A tyrosine on a helix, close to a phenylalanine and an aspartate, marks the site on our target, a response regulatory domain-containing protein from Jannaschia. Every structure and outcome here comes from a computed view of the interface, and none from an experiment.

The target's sequence: MIRPEPIVLVVGQCFETKNDYDMARKTLSREGIEMLRAADQHGAALRICEADPAVVLIDLTLKDGSPLAVADFCNYRRPDTRVILLRGGNLMADGSLFAHVGNAAALVSDQIPTGDLMALVAFHAGRRLTPA

The starting design, a minibinder of 78 residues: SLSKEERAAELAQEARDKLKAEGGLDSEELRKLLRQFLKRARSSFEIFAAAEVFWEVGSDKDQAEIFNIAFKTAGKRQ

Co-folded model of the target and the binder:
Amino acid sequence: MIRPEPIVLVVGQCFETKNDYDMARKTLSREGIEMLRAADQHGAALRICEADPAVVLIDLTLKDGSPLAVADFCNYRRPDTRVILLRGGNLMADGSLFAHVGNAAALVSDQIPTGDLMALVAFHAGRRLTPA
Amino acid sequence: SLSKEERAAELAQEARDKLKAEGGLDSEELRKLLRQFLKRARSSFEIFAAAEVFWEVGSDKDQAEIFNIAFKTAGKRQ
């Protein structure tokens, strides 16, 4: 049975430039994966409900709202969706981040090359229906 | 002990029972009751499970505000 084309939702900026974003989108498109974007927590929540993404990539530098609350909402509403957390700079771990790391599919530095990030994202997009 | 999913289901069921018993709450009463339930929540699962119950019974206008309350509560409990 052919599965529907998986969707990746990117929340927040996630990429430094529009060129990086466009390259990421093209990379996923070549793998048969659609990429959608939400700028804030409200848009992310709507996309999580409406699109049933295979992966949600969350920029932890999201200014307006709480990226960890978005991750929690995703885990609540879409338990089979894989959440990847993209941490900025030299982020020090604390208690709330440790709790979310345990539930996330990955915690990744924003220093990762875009190609490597997209390979990880594509890998998880193919695995969302596999039991943990 | 109960999993976070089980606690969330219990809190949601209590919220459903309360809303059925009260009947006909206006927007202010609905939000006040929501906040009472959210004070009892100890995890984001409980917050969103309770909020979804209120979201289902609210008007379109209430739904947006319920959403904002739930996310703000979850964000503060990091």
């Amino acid at each position: 049975m052919i599965r529907p084309e998986p969707i990746v939702l990117v929340v927040g900026q996630c990429f430094e430039t529009k060129n990086d974003y466009d390259m990421a989108r093209k990379t996923l498109s070549r793998e048969g994966i659609e990429m959608l974007r939400a700028a804030d927590q409200h848009g992310a929540a709507l996309r999580i409900c409406e699109a049933d993404p295979a992966v949600v990539l969350i920029d932890l530098t999201l200014k307006d709202g709480s990226p960890l609350a978005v991750a929690d909402f995703c885990n609540y509403r879409r338990p089979d969706t894989r959440v990847i957390l993209l941490r900025g700079g030299n982020l020090m771990a604390d208690g709330s981040l440790f709790a979310h790391v345990g539930n996330a599919a990955a915690l990744v530095s924003d220093q990762i090359p875009t190609g490597d990030l997209m390979a990880l994202v594509a890998f998880h997009a193919g695995r969302r229906l596999t039991p943990a | 002990s109960l999993s976070k999913e089980e606690r969330a289901a219990e809190l949601a069921q209590e919220a459903r029972d309360k809303l059925k018993a009260e009947g006909g709450l206006d927007s202010e009463e609905l939000r006040k009751l929501l906040r009472q339930f959210l004070k009892r929540a100890r995890s984001s699962f409980e917050i969103f499970a309770a909020a979804e119950v209120f979201w289902e019974v609210g008007s379109d206008k209430d739904q947006a505000e319920i959403f904002n309350i739930a996310f703000k509560t979850a964000g503060k409990r990091q």

That tyrosine is the target's Y76. The binder's third helix lies against it and nearby D72 and F73, while the fourth helix reaches across to the target's Q41, H42, A45, A69 and V70. All changes are made in the binder, each on the running best, which at first is the starting design.

## Trial 1: position 75

What does G to A at position 75 do to predicted affinity? It leaves it about the same, so the change is set aside. On the fourth helix, glycine and alanine alike only graze the target's S66 and A69. Alanine generally suits a helix, but its methyl group finds little to hold here.

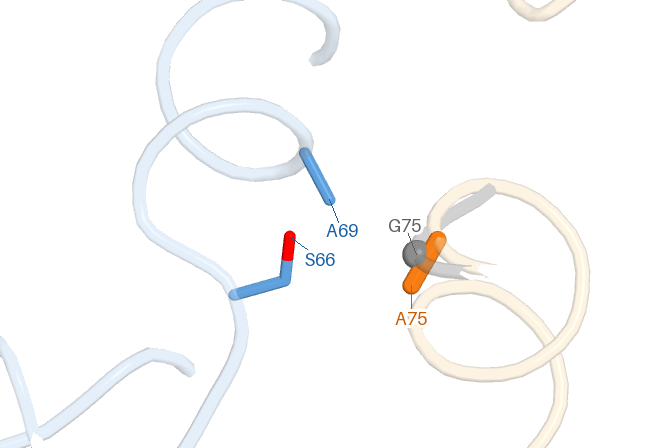
G to A at position 75 near the target's S66 and A69, with the old side chain gray, the new one orange and target residues blue. Only one of the repeated predictions is pictured each time, with dashes for its possible hydrogen bonds; only those that persist from model to model count as bonds in the text.

## Trial 2: positions 45 and 71

Do F to E at position 45 and F to A at position 71 give the target a stronger partner? No, a far weaker one is predicted, and the model cannot place it reliably. The binder's F45 normally rests against the target's N75 and Y76, and its F71 nestles among Q41, A45, A69, V70 and F73. Either lost ring could account for the result.

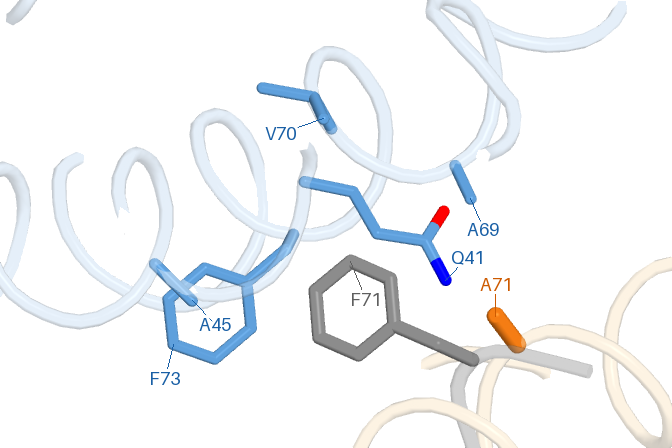
F to A at position 71, with the target's Q41, A45, A69, V70 and F73.

## Trial 3: positions 64 and 74

Is predicted binding preserved, improved or reduced following A to K at position 64 and A to V at position 74? It is improved, and this becomes the running best. Both alanines, on the fourth helix, offered the target little. Now K64 leans on the target's H42, and V74 meets its A69 and D72. The binder's Q78 also gains a hydrogen bond to the backbone of the target's L68. Larger side chains seem to fill unused space, though we cannot divide the credit.

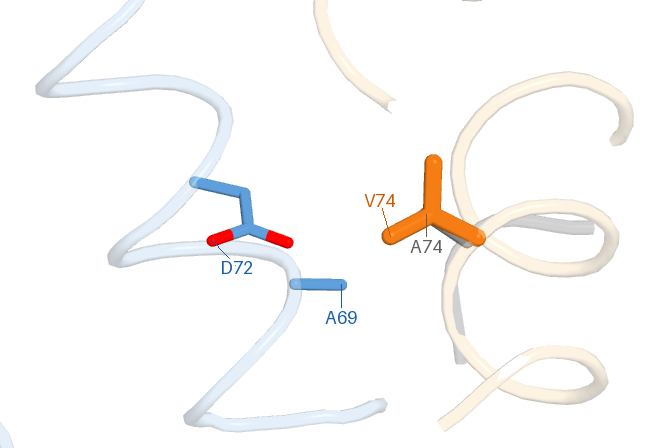
A to V at position 74, beside the target's A69 and D72.

## Trial 4: positions 71 and 78

How do F to Y at position 71 and Q to L at position 78 affect predicted affinity? They reduce it sharply. The tyrosine keeps the old ring's neighbors and adds a hydrogen bond to the backbone of the target's Q41. At the binder's tail, leucine still touches the target's L68 and H100, but loses glutamine's hydrogen bonds to S66, D72, H100 and the backbone of L68 and A69. That loss may be the cost, or the hydroxyl may sit poorly in a largely nonpolar pocket.

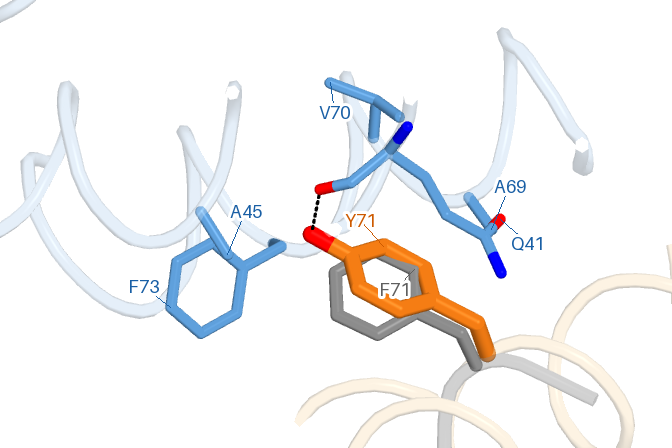
F to Y at position 71, among the target's Q41, A45, A69, V70 and F73.

## Trial 5: positions 45 and 48

Would F to V at position 45 and F to L at position 48 make a stronger partner? No, the prediction is much weaker, with no trustworthy arrangement of the complex. These third-helix rings both touch the target's Y76, and F48 also covers its D72 and F73. Valine and leucine remain hydrophobic, so the missing ingredient may be size or a flat aromatic face.

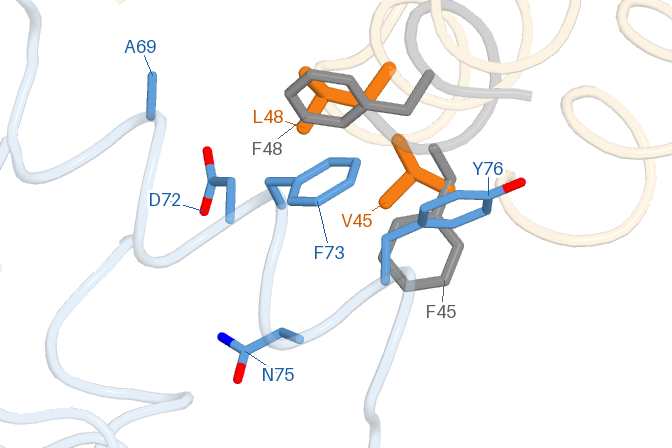
F to V at position 45 and F to L at position 48, with the target's A69, D72, F73, N75 and Y76.

## Trial 6: position 67

Does predicted binding hold, rise or fall following F to Q at position 67? It holds, and the running best stays. The fourth-helix ring lay against the target's F73, whereas glutamine touches and hydrogen bonds to its H42. A polar contact can apparently stand in for this ring.

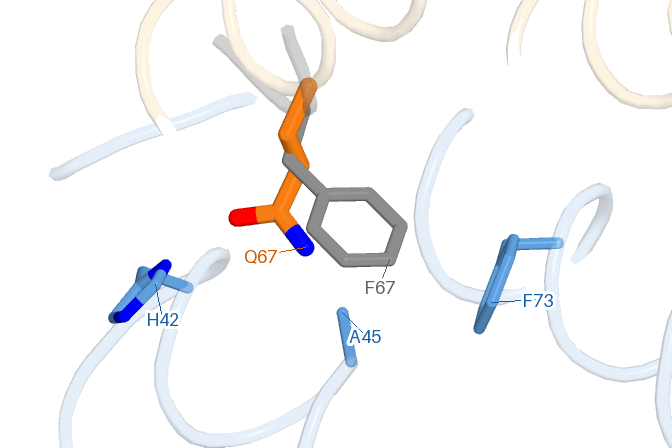
F to Q at position 67, near the target's H42, A45 and F73.

## Trial 7: positions 48 and 78

What happens to predicted affinity with F to L at position 48 and Q to T at position 78? It drops steeply, and the binder has no dependable placement. Leucine again replaces the ring lying over the target's D72, F73 and Y76, while threonine is probably too short for glutamine's hydrogen bonds. Both variants with leucine at 48 fare badly, though each carries another change.

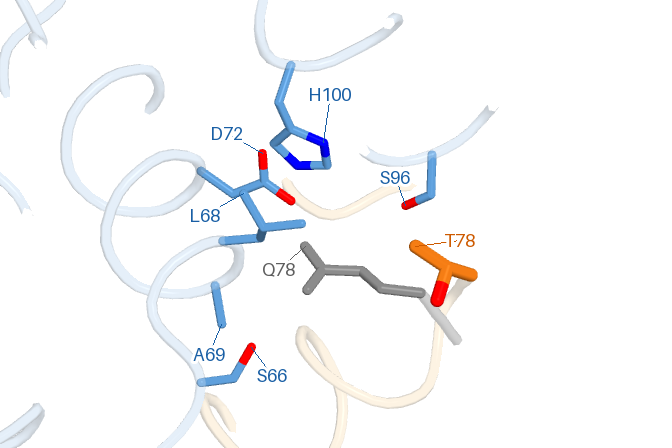
Q to T at position 78, laid onto the earlier design's pose, with the target's S66, L68, A69, D72, S96 and H100.

## Trial 8: positions 71 and 74

Does the target gain a stronger partner from F to L at position 71 and V to L at position 74? No, a far weaker one is expected, and its position is uncertain. The binder's F71 and V74 both meet the target's A69. Leucine might underfill the ring's pocket, crowd the valine's place, or both.

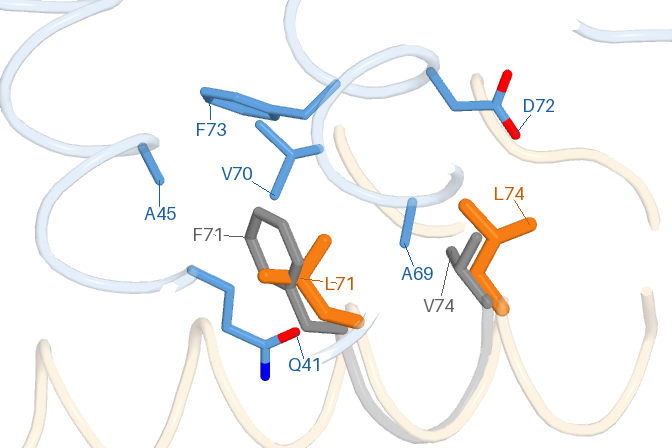
F to L at position 71 and V to L at position 74, with the target's Q41, A45, A69, V70, D72 and F73.

## Trial 9: positions 45 and 52

Is predicted binding kept, strengthened or weakened following F to I at position 45 and E to S at position 52? It is greatly weakened. Isoleucine loses the target's N75 and only brushes Y76. Serine, further along the third helix, still hydrogen bonds to Y76 but, being uncharged, gives up the salt bridge to the target's R77. The binder's V74 and Q78 lose contacts too, suggesting a wider loosening.

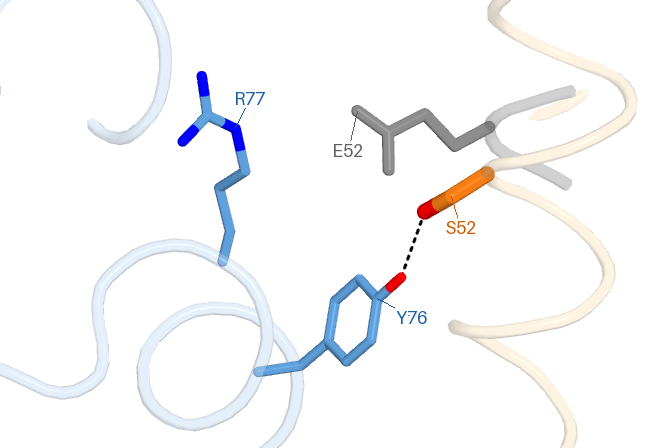
E to S at position 52, beside the target's Y76 and R77.

## Trial 10: positions 45 and 74

What do F to Y at position 45 and V to K at position 74 do to predicted affinity? They lower it greatly, leaving no convincing model of the complex. Tyrosine retains a ring for the target's N75 and Y76. Lysine is the more drastic replacement, a long charged chain where compact valine met the target's A69 and D72. We might suspect it, but this pair cannot settle the matter.

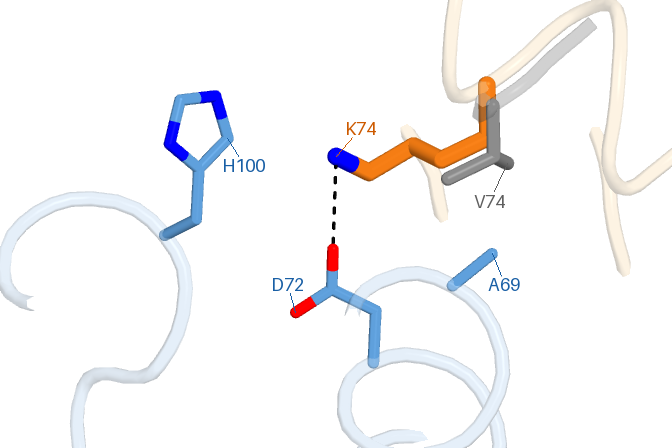
V to K at position 74, with the target's A69, D72 and H100.

## Trial 11: positions 45 and 52

Is the binder a stronger partner with F to Y at position 45 and E to S at position 52? No, it is predicted to be much weaker. Tyrosine stays against the target's Y76 and hydrogen bonds to the backbone of N75. Serine scarcely reaches Y76 and has no salt bridge to R77. Its presence in another poor design suggests that position 52 needs more than a short, neutral side chain.

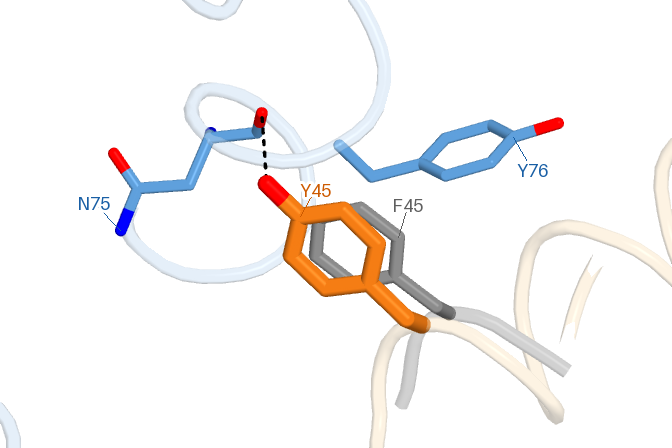
F to Y at position 45, beside the target's N75 and Y76.

## Trial 12: position 51

Is predicted binding preserved, improved or reduced following A to M at position 51? It is improved, and the change enters the running best. Alanine, on the third helix, had no lasting contact, but methionine reaches the target's F73. Meanwhile the binder's F67 trades F73 for Q41, and its F71 loses the target's A45. This change stands alone, so it earns the credit, probably because a flexible, sulfur-bearing chain fits well against an aromatic ring.

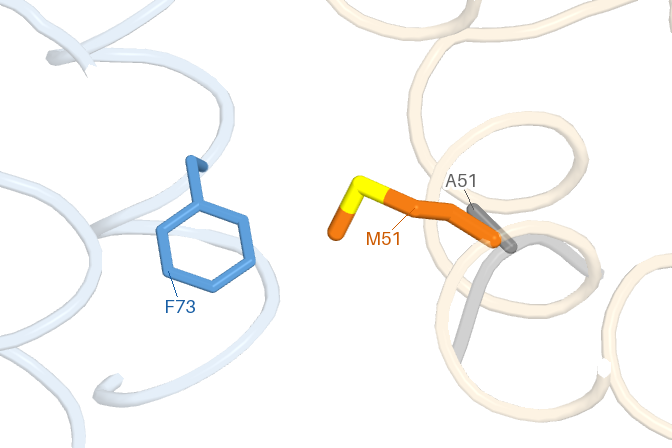
A to M at position 51, beside the target's F73.

## Trial 13: position 67

How does F to H at position 67 affect predicted affinity? Hardly at all, so it is not kept. Phenylalanine now touches the target's Q41, H42 and A45, while histidine hydrogen bonds to H42 and rests against A45 and L46. Elsewhere the binder's N68 bonds to Q41, F71 regains A45, and S44 loses its packing against D72. Gains and losses seem to balance.

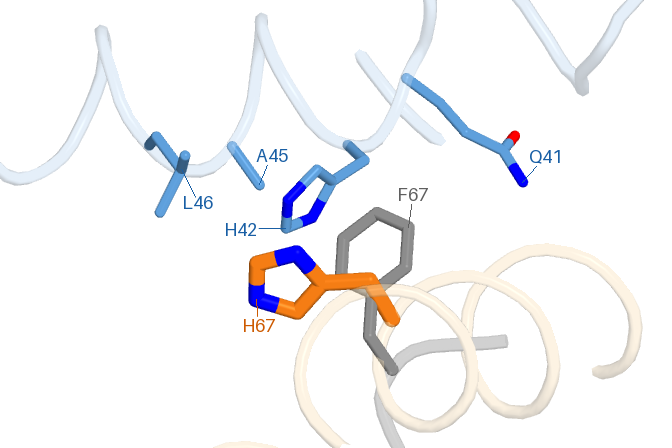
F to H at position 67, with the target's Q41, H42, A45 and L46.

## Trial 14: positions 45 and 52

Do F to Y at position 45 and E to D at position 52 offer the target a stronger partner? No, an equivalent one is predicted, and the running best stands. Tyrosine keeps the target's N75 and Y76 and adds a backbone hydrogen bond to N75. Aspartate still touches and bonds to Y76, though the R77 salt bridge disappears. So tyrosine is tolerable here, which points toward its companions in trials 10 and 11, although those designs lacked M51. The salt bridge, too, seems dispensable in this setting.

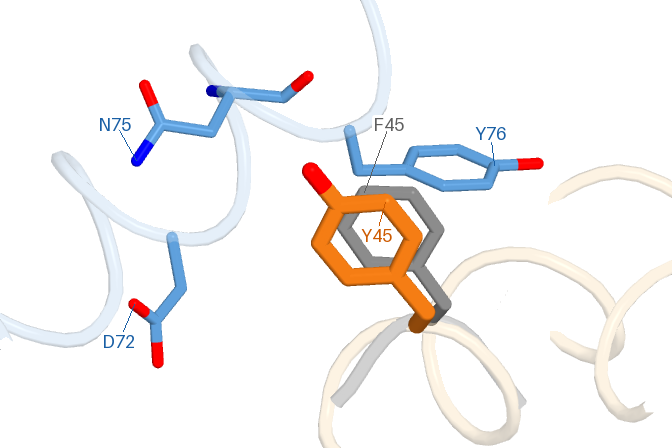
F to Y at position 45, with the target's D72, N75 and Y76.

## Trial 15: positions 48 and 49

Does predicted binding hold, rise or fall following F to Y at position 48 and A to T at position 49? It falls a long way. Tyrosine keeps the ring's contacts and hydrogen bonds to the target's D72, but threonine only skims Y76, where alanine sat snugly. The binder shifts, its W55 and Q63 finding new contacts while S44, F45 and F67 lose old ones. Added bulk at either position may push it out of place.

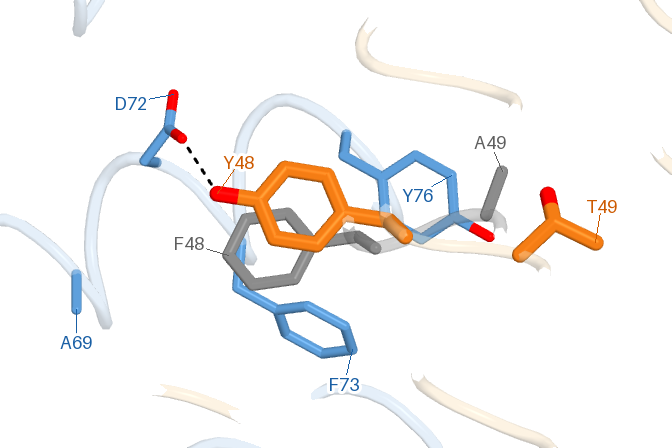
F to Y at position 48 and A to T at position 49, with the target's A69, D72, F73 and Y76.

## Trial 16: position 48

What does F to N at position 48 do to predicted affinity? It cuts it severely, and the model finds no reliable fit. With nothing else changed, we can attribute the loss to this position. Small, polar asparagine presumably cannot replace a broad nonpolar face against the target's D72, F73 and Y76.

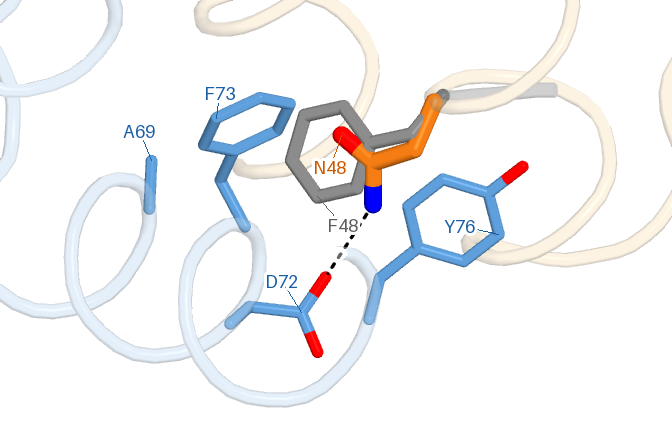
F to N at position 48, with the target's A69, D72, F73 and Y76.

## Trial 17: positions 67 and 75

Would F to V at position 67 and G to A at position 75 make a stronger partner? Yes, a stronger one is predicted, and both changes join the running best. Valine keeps only the target's H42, and alanine just grazes S66. The gains lie elsewhere, as the binder's W55 settles against the target's A45 and C49, and K64 forms a salt bridge with D40. The binder's S44 and F45 lose packing against D72 and N75, respectively. Valine may make room for the tryptophan, but alanine's neutral showing in trial 1 came in a different design, so it may contribute too.

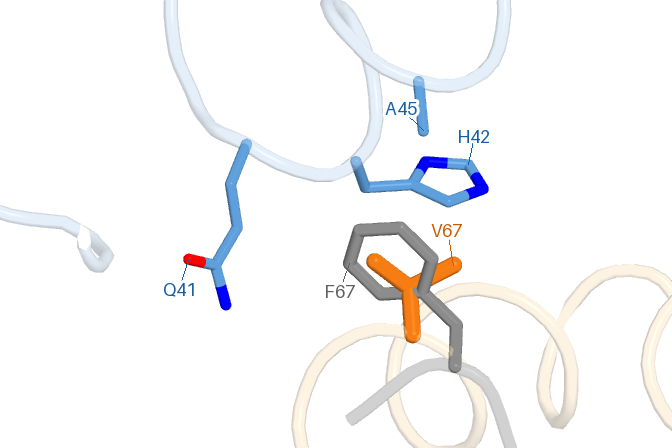
F to V at position 67, near the target's Q41, H42 and A45.

## Trial 18: positions 48 and 52

Is predicted binding kept, strengthened or weakened following F to Y at position 48 and E to D at position 52? It is weakened considerably. Tyrosine adds hydrogen bonds to the target's D72 and the backbone of A69 and F73. Aspartate still bonds to Y76 but loses its packing there and the R77 salt bridge, while the binder's A49 and V74 lose their contacts. Since aspartate was tolerated in trial 14, suspicion falls on tyrosine, whose new bonds may come at the expense of fit.

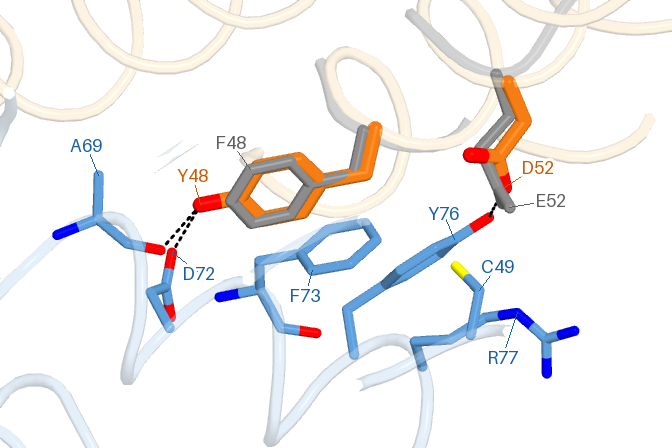
F to Y at position 48 and E to D at position 52, with the target's C49, A69, D72, F73, Y76 and R77.

## What the target wants

The best design overall comes from trial 17 and carries M51, K64, V67, V74 and A75. It is predicted to bind far better than the start, with a confidently modelled interface.

Its sequence: SLSKEERAAELAQEARDKLKAEGGLDSEELRKLLRQFLKRARSSFEIFAAMEVFWEVGSDKDQKEIVNIAFKTVAKRQ

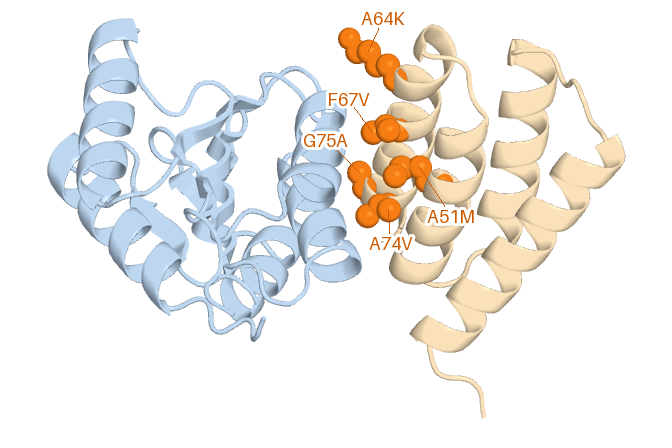
The final complex, with the target pale blue, the binder pale orange and side chains that differ from the start as orange spheres.

The predictions favor phenylalanine at binder position 48, against the target's D72, F73 and Y76, and at 71, among its Q41, A69, V70 and F73. Every replacement at either position comes with a large predicted loss, though only asparagine at 48 is tested alone. Around the target's Y76, they favor an aromatic ring at binder position 45, alanine at 49 and an acidic side chain at 52.

They also favor filling the gaps nearby, with methionine at 51 against the target's F73, lysine at 64 by its D40 and H42, and valine at 74 against its A69 and D72. Position 67 is forgiving, and the best design has valine there, with the binder's W55 lying against the target's A45, L46 and C49. Glutamine at 78 seems worth keeping for its hydrogen bonding, in the final model to the target's S96.

On this evidence, avoid shrinking the rings at 45, 48 and 71, placing serine at 52, or lengthening the side chain at 74. Be wary of adding a hydroxyl at 48 or 71, where extra hydrogen bonds accompany much weaker predicted binding.